User: Which surface of the target does this minibinder cover? The target is a Stage 0 sporulation protein A homolog from Tindallia, possibly just one domain of it.

Target sequence: MKILIVNDSRFETLVLETMLKELGLQTNSCDEYNAIEKARSEAPDLILVNLYMKEINGDVLIEKLKKVLPKGIYVLTSSNEKELRTKMKSKNVTTILKTPASKKDLKEMVKKVSTDYLSQ

Starting binder: MTSEERIKKRLKNFTKKQLEALENFVELYEENPTEKHGKVLAELTGDPDPEGISLKEHGELIKRLVREAMKKK

A model of the two together, with the target as the first chain:
Amino acid sequence: MKILIVNDSRFETLVLETMLKELGLQTNSCDEYNAIEKARSEAPDLILVNLYMKEINGDVLIEKLKKVLPKGIYVLTSSNEKELRTKMKSKNVTTILKTPASKKDLKEMVKKVSTDYLSQ
Amino acid sequence: MTSEERIKKRLKNFTKKQLEALENFVELYEENPTEKHGKVLAELTGDPDPEGISLKEHGELIKRLVREAMKKK
């Protein structure tokens, strides 16, 4: 399973990337500017997209990413849990993850999306 | 400047979100204190050379300092 982290924070990216790699997952990262290009070239299975970014919000970026990688599994991340739940209910987001996330939270999220993926 | 002084200086400017993220990472580090994880901690905390202390001691120091910084937020 290949993971792409889309986040404009170096700090958050380092934390998430290191934790996911410790779980044995192939992980790469980019900012919102390079997300579409990376999705095309790497064809990740799972894409973690931060909700609040400088140039484009993650919910809107996911809509664009789905056009180039429609079979990808998308997770919207934020410290604002209420907004995450609102975005999930409104349409385009199948999974949310509250940040900051622990290694345990990430492991649980990966198990959930892997089960849903295999059920398809 | 000591590791403690460097880390305290950097953490003064951290948001509560950043401190929580760092605390979560320190728990990962304490479970598996590798040189690779230590280098990530050095970048996150601005402490580039913790050679005066063990990997375990470094993690415990950072954890204490993060908790102290969170109380001030």

Reply: It covers a largely hydrophobic helical face, made of target F11, L14, V15, T18 and M19, and the neighbouring loop around P100. Charged R10, E22 and K103 line the edges. The binder meets this surface mainly with its second and third helices. All structures and effects here come from comparing computed models of the interface, and none is measured.

User: What does N24Q do to the starting binder?

Reply: It is predicted to bind more weakly. Binder N24, in helix 2, rests against target S102. Glutamine offers the same amide on a longer arm, yet the model cannot place this design reliably, so the cause is unclear. The start remains the parent sequence.

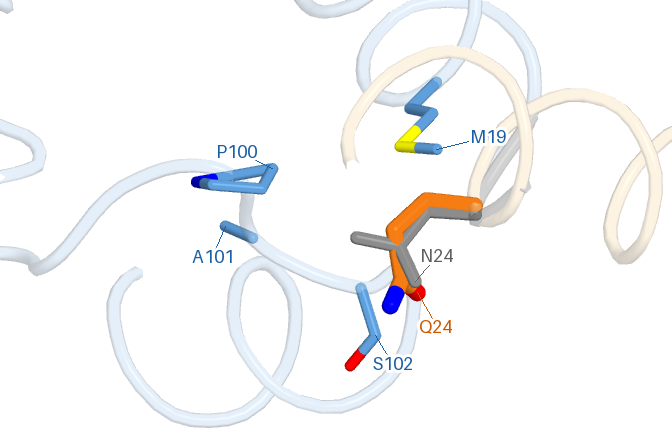
N24Q near target M19, P100, A101 and S102, with the old side chain gray, the new one orange and target residues blue. These views use one predicted model apiece and draw its polar contacts as dashes; only those that persist from model to model count as bonds in the text.

User: And L28F?

Reply: Computed binding goes up. The helix 2 leucine touches target M19, E22 and K103, and phenylalanine keeps all three while reaching T18. Binder F25 also gains target M19, though binder E20 loses P100. The broader ring probably covers this patch more fully. L28F enters the parent sequence.

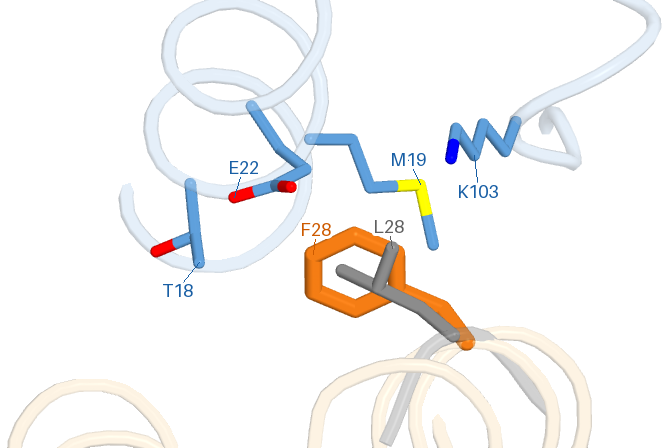
L28F beside target T18, M19, E22 and K103.

User: What about A21L with L44T?

Reply: The modelled interface deteriorates sharply. In the parent, binder A21 touches target F11 and P100, and binder L44, in helix 3, nestles against F11, L14 and V15. This design has no dependable placement. Small, polar threonine may suit that greasy patch poorly, but the swaps cannot be judged separately, and neither is kept.

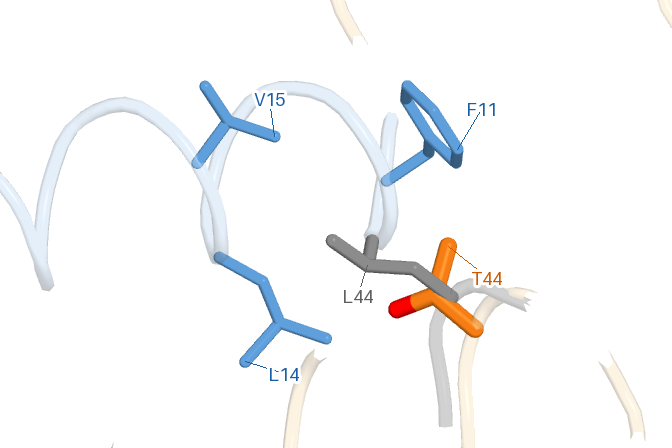
L44T laid onto the earlier design's pose, with target F11, L14 and V15.

User: How do E31P and L44A fare together?

Reply: They underperform badly in silico and are dropped. Binder E31 only grazes target K103, but proline could distort helix 2, while alanine removes most of the side chain facing target F11, L14 and V15. Either could explain why no clear binding mode emerges.

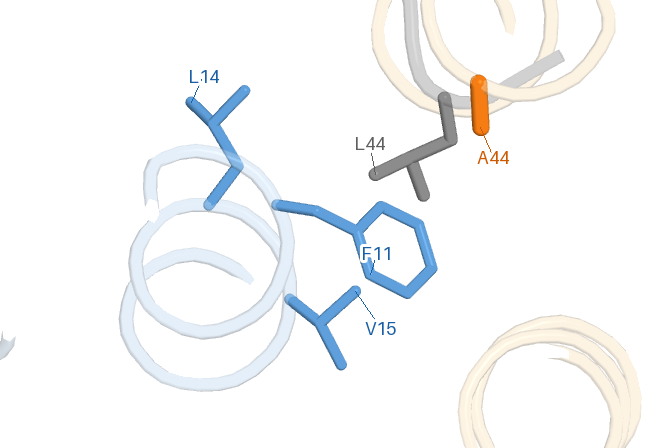
L44A with target F11, L14 and V15.

User: What happens with A21F and L22S?

Reply: The modelled interface improves. Where binder A21 reaches only target F11 and P100, phenylalanine adds E12, V15 and T99, spanning helix and loop. Binder position 22 skims F11 as either leucine or serine. Binder N24 gains P100 and a hydrogen bond to the target's A101 backbone, and binder N32 bonds to K103, while binder F25 loses M19. The ring looks the likelier contributor, though this pair cannot establish that. Both swaps are carried forward.

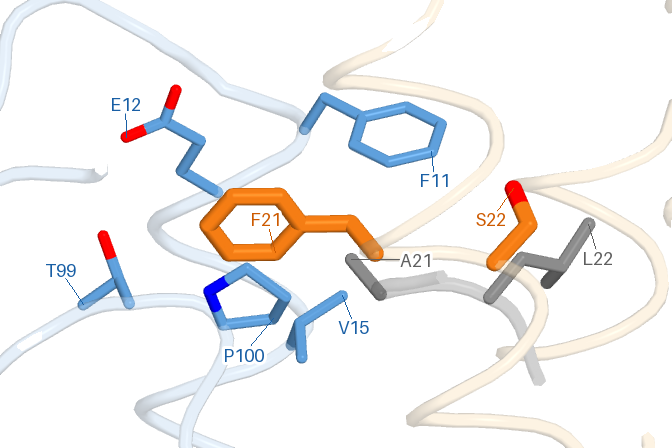
A21F and L22S, with target F11, E12, V15, T99 and P100.

User: And F14W with E20K?

Reply: This design is predicted to bind much more weakly. In the parent, the binder's loop residue F14 leans on target F11, and binder E20 on P100. The variant's position is too uncertain to read contacts from, so the bulkier ring and the reversed charge both remain suspects. The parent stays.

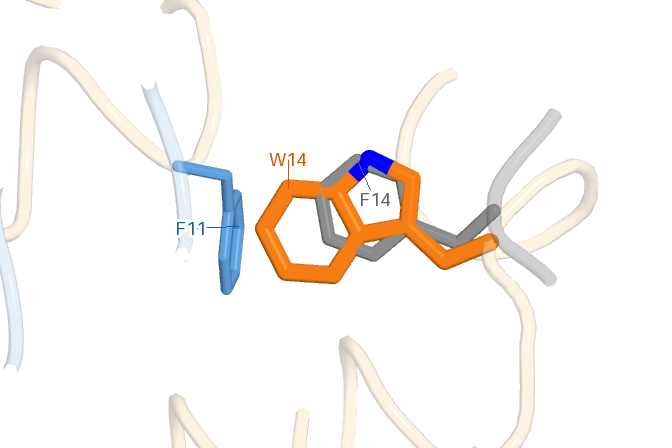
F14W next to target F11.

User: What does S22L do?

Reply: It outperforms the parent in silico and is kept. Both side chains merely brush target F11, and binder N32 loses its hydrogen bond to K103, so the contacts don't explain the gain. Leucine may support helix 2 better. Since this restores the original residue, it also shows that A21F is predicted to help without L22S.

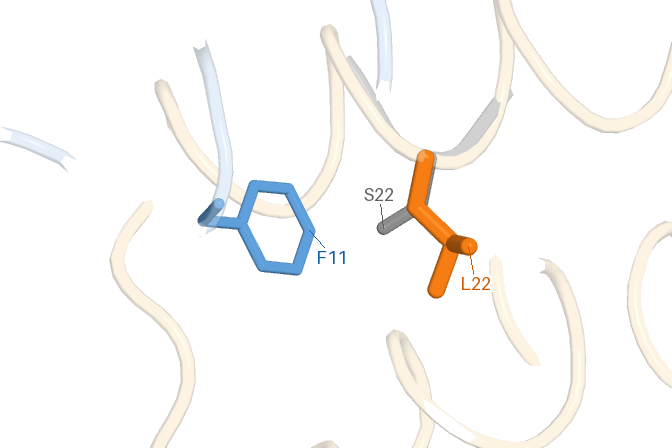
S22L near target F11.

User: How about F21N with L44I?

Reply: Computed binding drops steeply, and the parent stays. Asparagine replaces the binder ring spanning target F11, E12, V15, T99 and P100 with a small polar group, while isoleucine reshapes the side chain against F11, L14 and V15. The model finds no convincing arrangement, and either swap could be responsible.

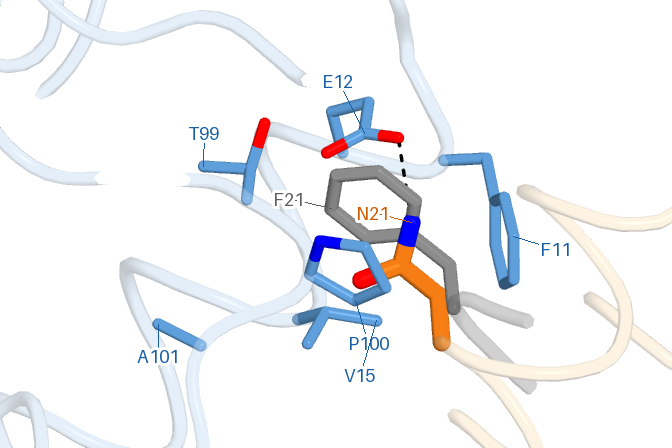
F21N with target F11, E12, V15, T99, P100 and A101.

User: What comes of F14V and K17L?

Reply: The pair is predicted to be harmless, but brings no gain and is not kept. Valine loses binder F14's contact with target F11. Leucine gives up binder K17's salt bridge to target E12 and touches S79 instead. Elsewhere, binder L22 settles against F11 and N32 bonds to K103, while binder V40 loses target L14. The lost contacts may be dispensable, or the gains may offset them.

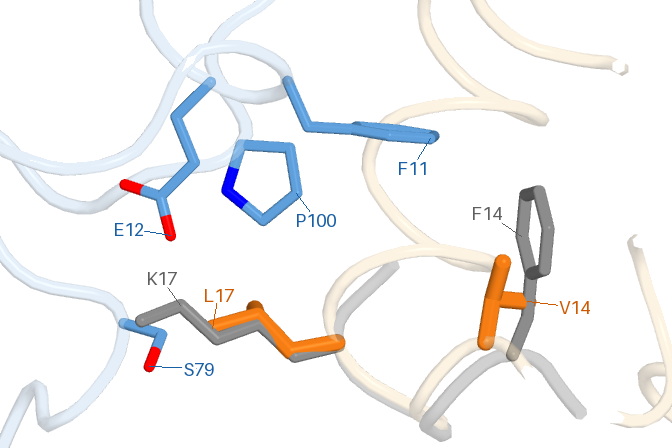
K17L and F14V, with target F11, E12, S79 and P100.

User: And F28Y together with L44I?

Reply: This design falls far below the parent in silico and is discarded. Tyrosine adds a hydroxyl to the binder ring facing target T18, M19, E22 and K103, and isoleucine moves a branch nearer the backbone at binder position 44. No reliable complex results. L44I is shared with another much weaker design, which casts suspicion on it without clearing tyrosine.

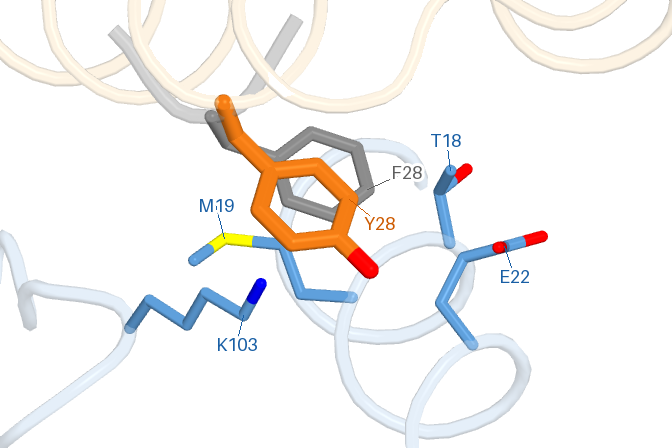
F28Y beside target T18, M19, E22 and K103.

User: What does N24Q do in the current parent?

Reply: Computed binding is essentially unchanged, so asparagine stays. Binder N24 touches target P100 and hydrogen-bonds to the A101 backbone. Glutamine lies along P100, A101 and S102, bonding to the S102 backbone instead. The same swap is unfavourable in the starting binder, so perhaps the added rings make the interface more forgiving.

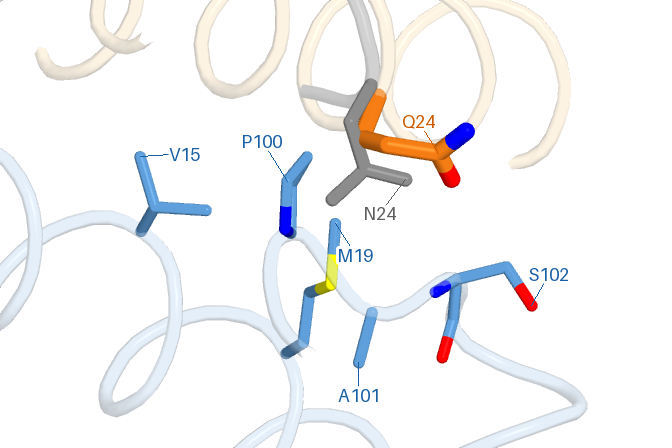
N24Q with target V15, M19, P100, A101 and S102.

User: What about L22I?

Reply: It is predicted to be very harmful and is left out. Isoleucine makes fuller contact with target F11 than binder L22 does, so the contacts don't account for the loss. Its branch near the backbone may fit helix 2 poorly.

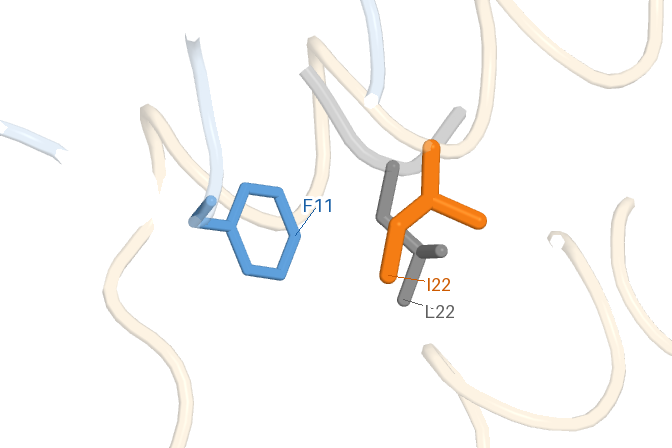
L22I near target F11.

User: How does E43M with L44F turn out?

Reply: The modelled interface deteriorates greatly, and neither swap is kept. Binder E43 forms a salt bridge with target R10 and touches L14. Methionine cannot pair with that charge, and phenylalanine next door may crowd target F11, L14 and V15. With no trustworthy model of the complex, their shares are unknown.

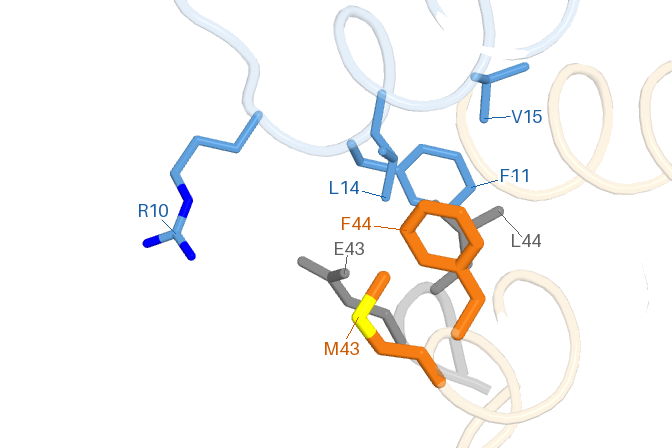
L44F and E43M, with target R10, F11, L14 and V15.

User: And F28N?

Reply: Computed binding goes down a long way. Asparagine still touches target M19 and K103 and bonds to the K103 backbone, but loses T18 and E22. Binder F25 gains M19 and H37 bonds to target E22, while binder E43 loses L14 and L44 loses V15. New hydrogen bonds apparently cannot replace the ring's broad nonpolar cover, so F28 stays.

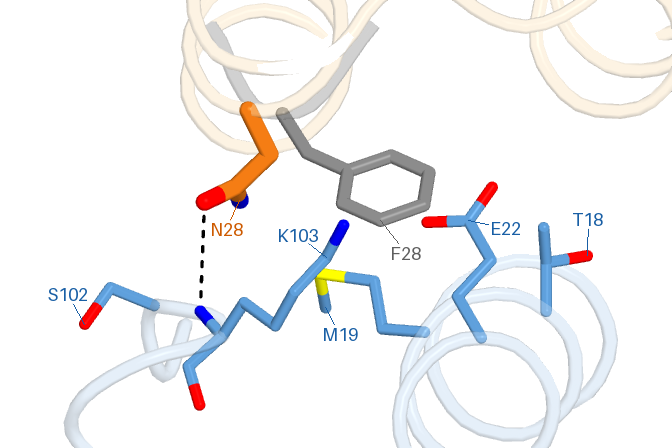
F28N with target T18, M19, E22, S102 and K103.

User: What does F25W do?

Reply: A much weaker complex is predicted. Binder F25, in helix 2, sits against target V15 and T18, whereas the tryptophan design finds no settled position. The double ring is probably too large for this space. Phenylalanine is retained.

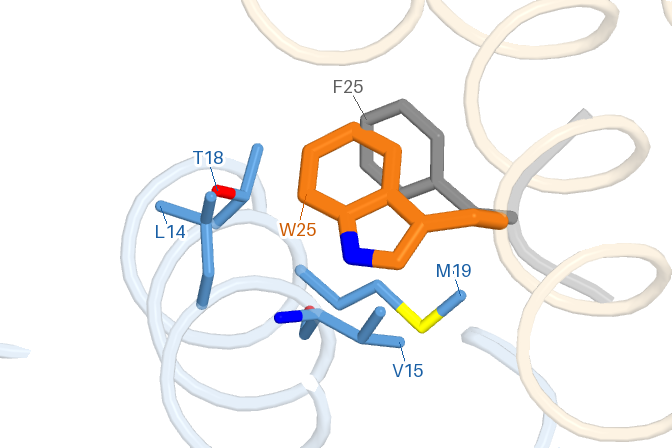
F25W laid onto the earlier design's pose, with target L14, V15, T18 and M19.

User: How about K17E?

Reply: It underperforms by a wide margin in silico. Binder K17's salt bridge to target E12 gives way to two neighbouring negative charges, although glutamate touches and hydrogen-bonds to target S79. Since the design with neutral leucine here holds level, repulsion is a likelier cause than the missing bridge. Lysine stays.

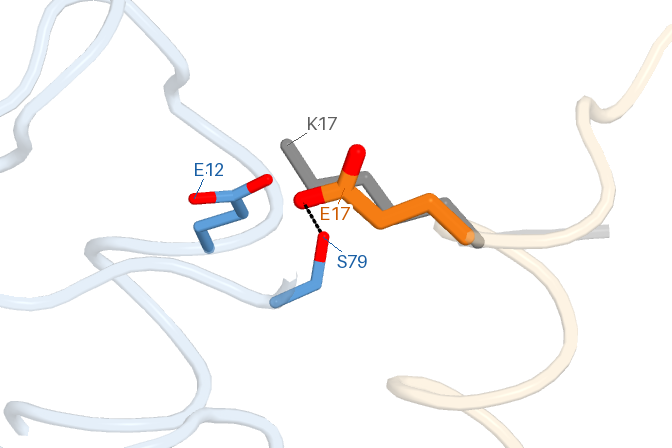
K17E with target E12 and S79.

User: And F21D?

Reply: That swap is predicted to be severely harmful and is not adopted. Binder F21 contacts target F11, E12, V15, T99 and P100, but with aspartate the model cannot dock the binder with any certainty. It plausibly leaves nonpolar surface uncovered while bringing a negative charge near E12.

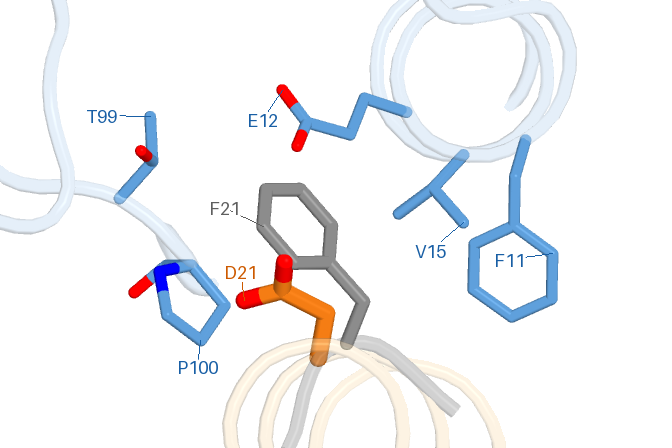
F21D laid onto the earlier design's pose, with target F11, E12, V15, T99 and P100.

User: What does L44A do alone?

Reply: Computed binding falls sharply, so leucine stays. Alanine is probably too short to reproduce binder L44's contacts with target F11, L14 and V15, and no well-defined complex appears. This swap alone could therefore account for the result of its pairing with E31P.

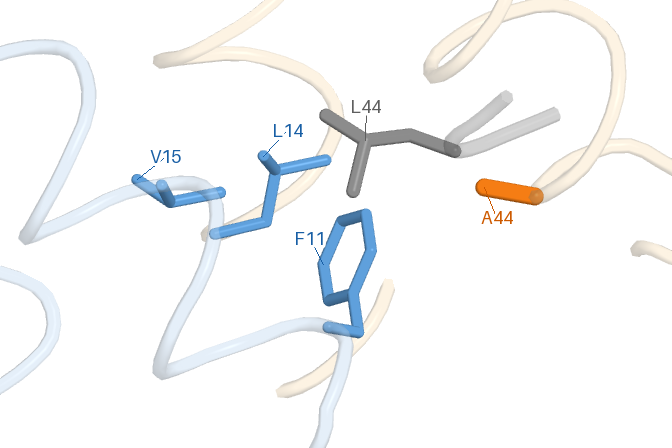
L44A facing target F11, L14 and V15.

User: And L44F alone?

Reply: It is predicted to bind far more weakly and is dropped. Leucine's fit against target F11, L14 and V15 gives way to an uncertain placement, even with binder E43 intact. Phenylalanine is hydrophobic too, so size or shape is the likely problem.

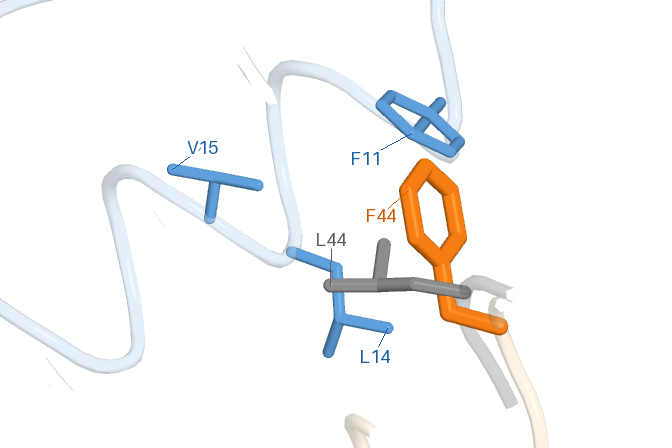
L44F laid onto the earlier design's pose, with target F11, L14 and V15.

User: Which design comes out best overall?

Reply: The one carrying A21F and L28F, with leucine back at position 22. It far outperforms the start in silico, and its interface is modelled with confidence.

Final binder: MTSEERIKKRLKNFTKKQLEFLENFVEFYEENPTEKHGKVLAELTGDPDPEGISLKEHGELIKRLVREAMKKK

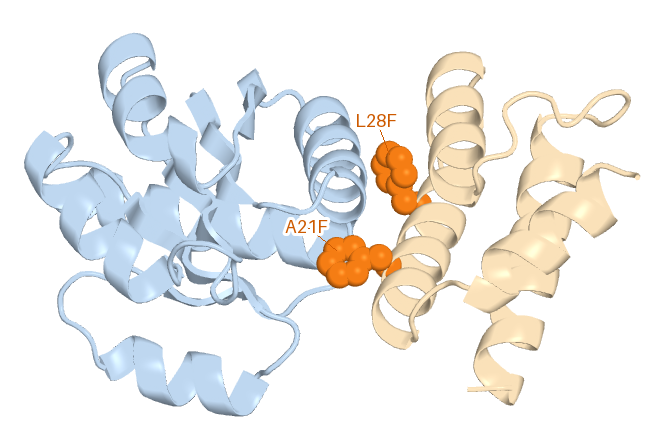
The whole final complex, with the target pale blue, the binder pale orange and the side chains that differ from the start as orange spheres.

User: So what does this target want from a binder?

Reply: The predictions favor well-fitted hydrophobic side chains along its helical face. Binder F21 bridges target F11 and V15 to the P100 loop, F25 lies against V15 and T18, and F28 covers T18, M19, E22 and K103. Binder L44 fits against F11, L14 and V15, and every design that replaces it is predicted to be much weaker, although only alanine and phenylalanine are tried alone. Leucine is also preferred at binder position 22, despite little direct contact.

At the rim, the best model pairs binder K17 with target E12 and binder E43 with target R10, though neither bridge is shown to be essential, and binder position 24 accepts either amide once both new rings are present. The predictions argue against an acid at binder position 17 or 21, isoleucine at 22, tryptophan at 25, a small polar residue at 28, and either shrinking or enlarging the leucine at 44.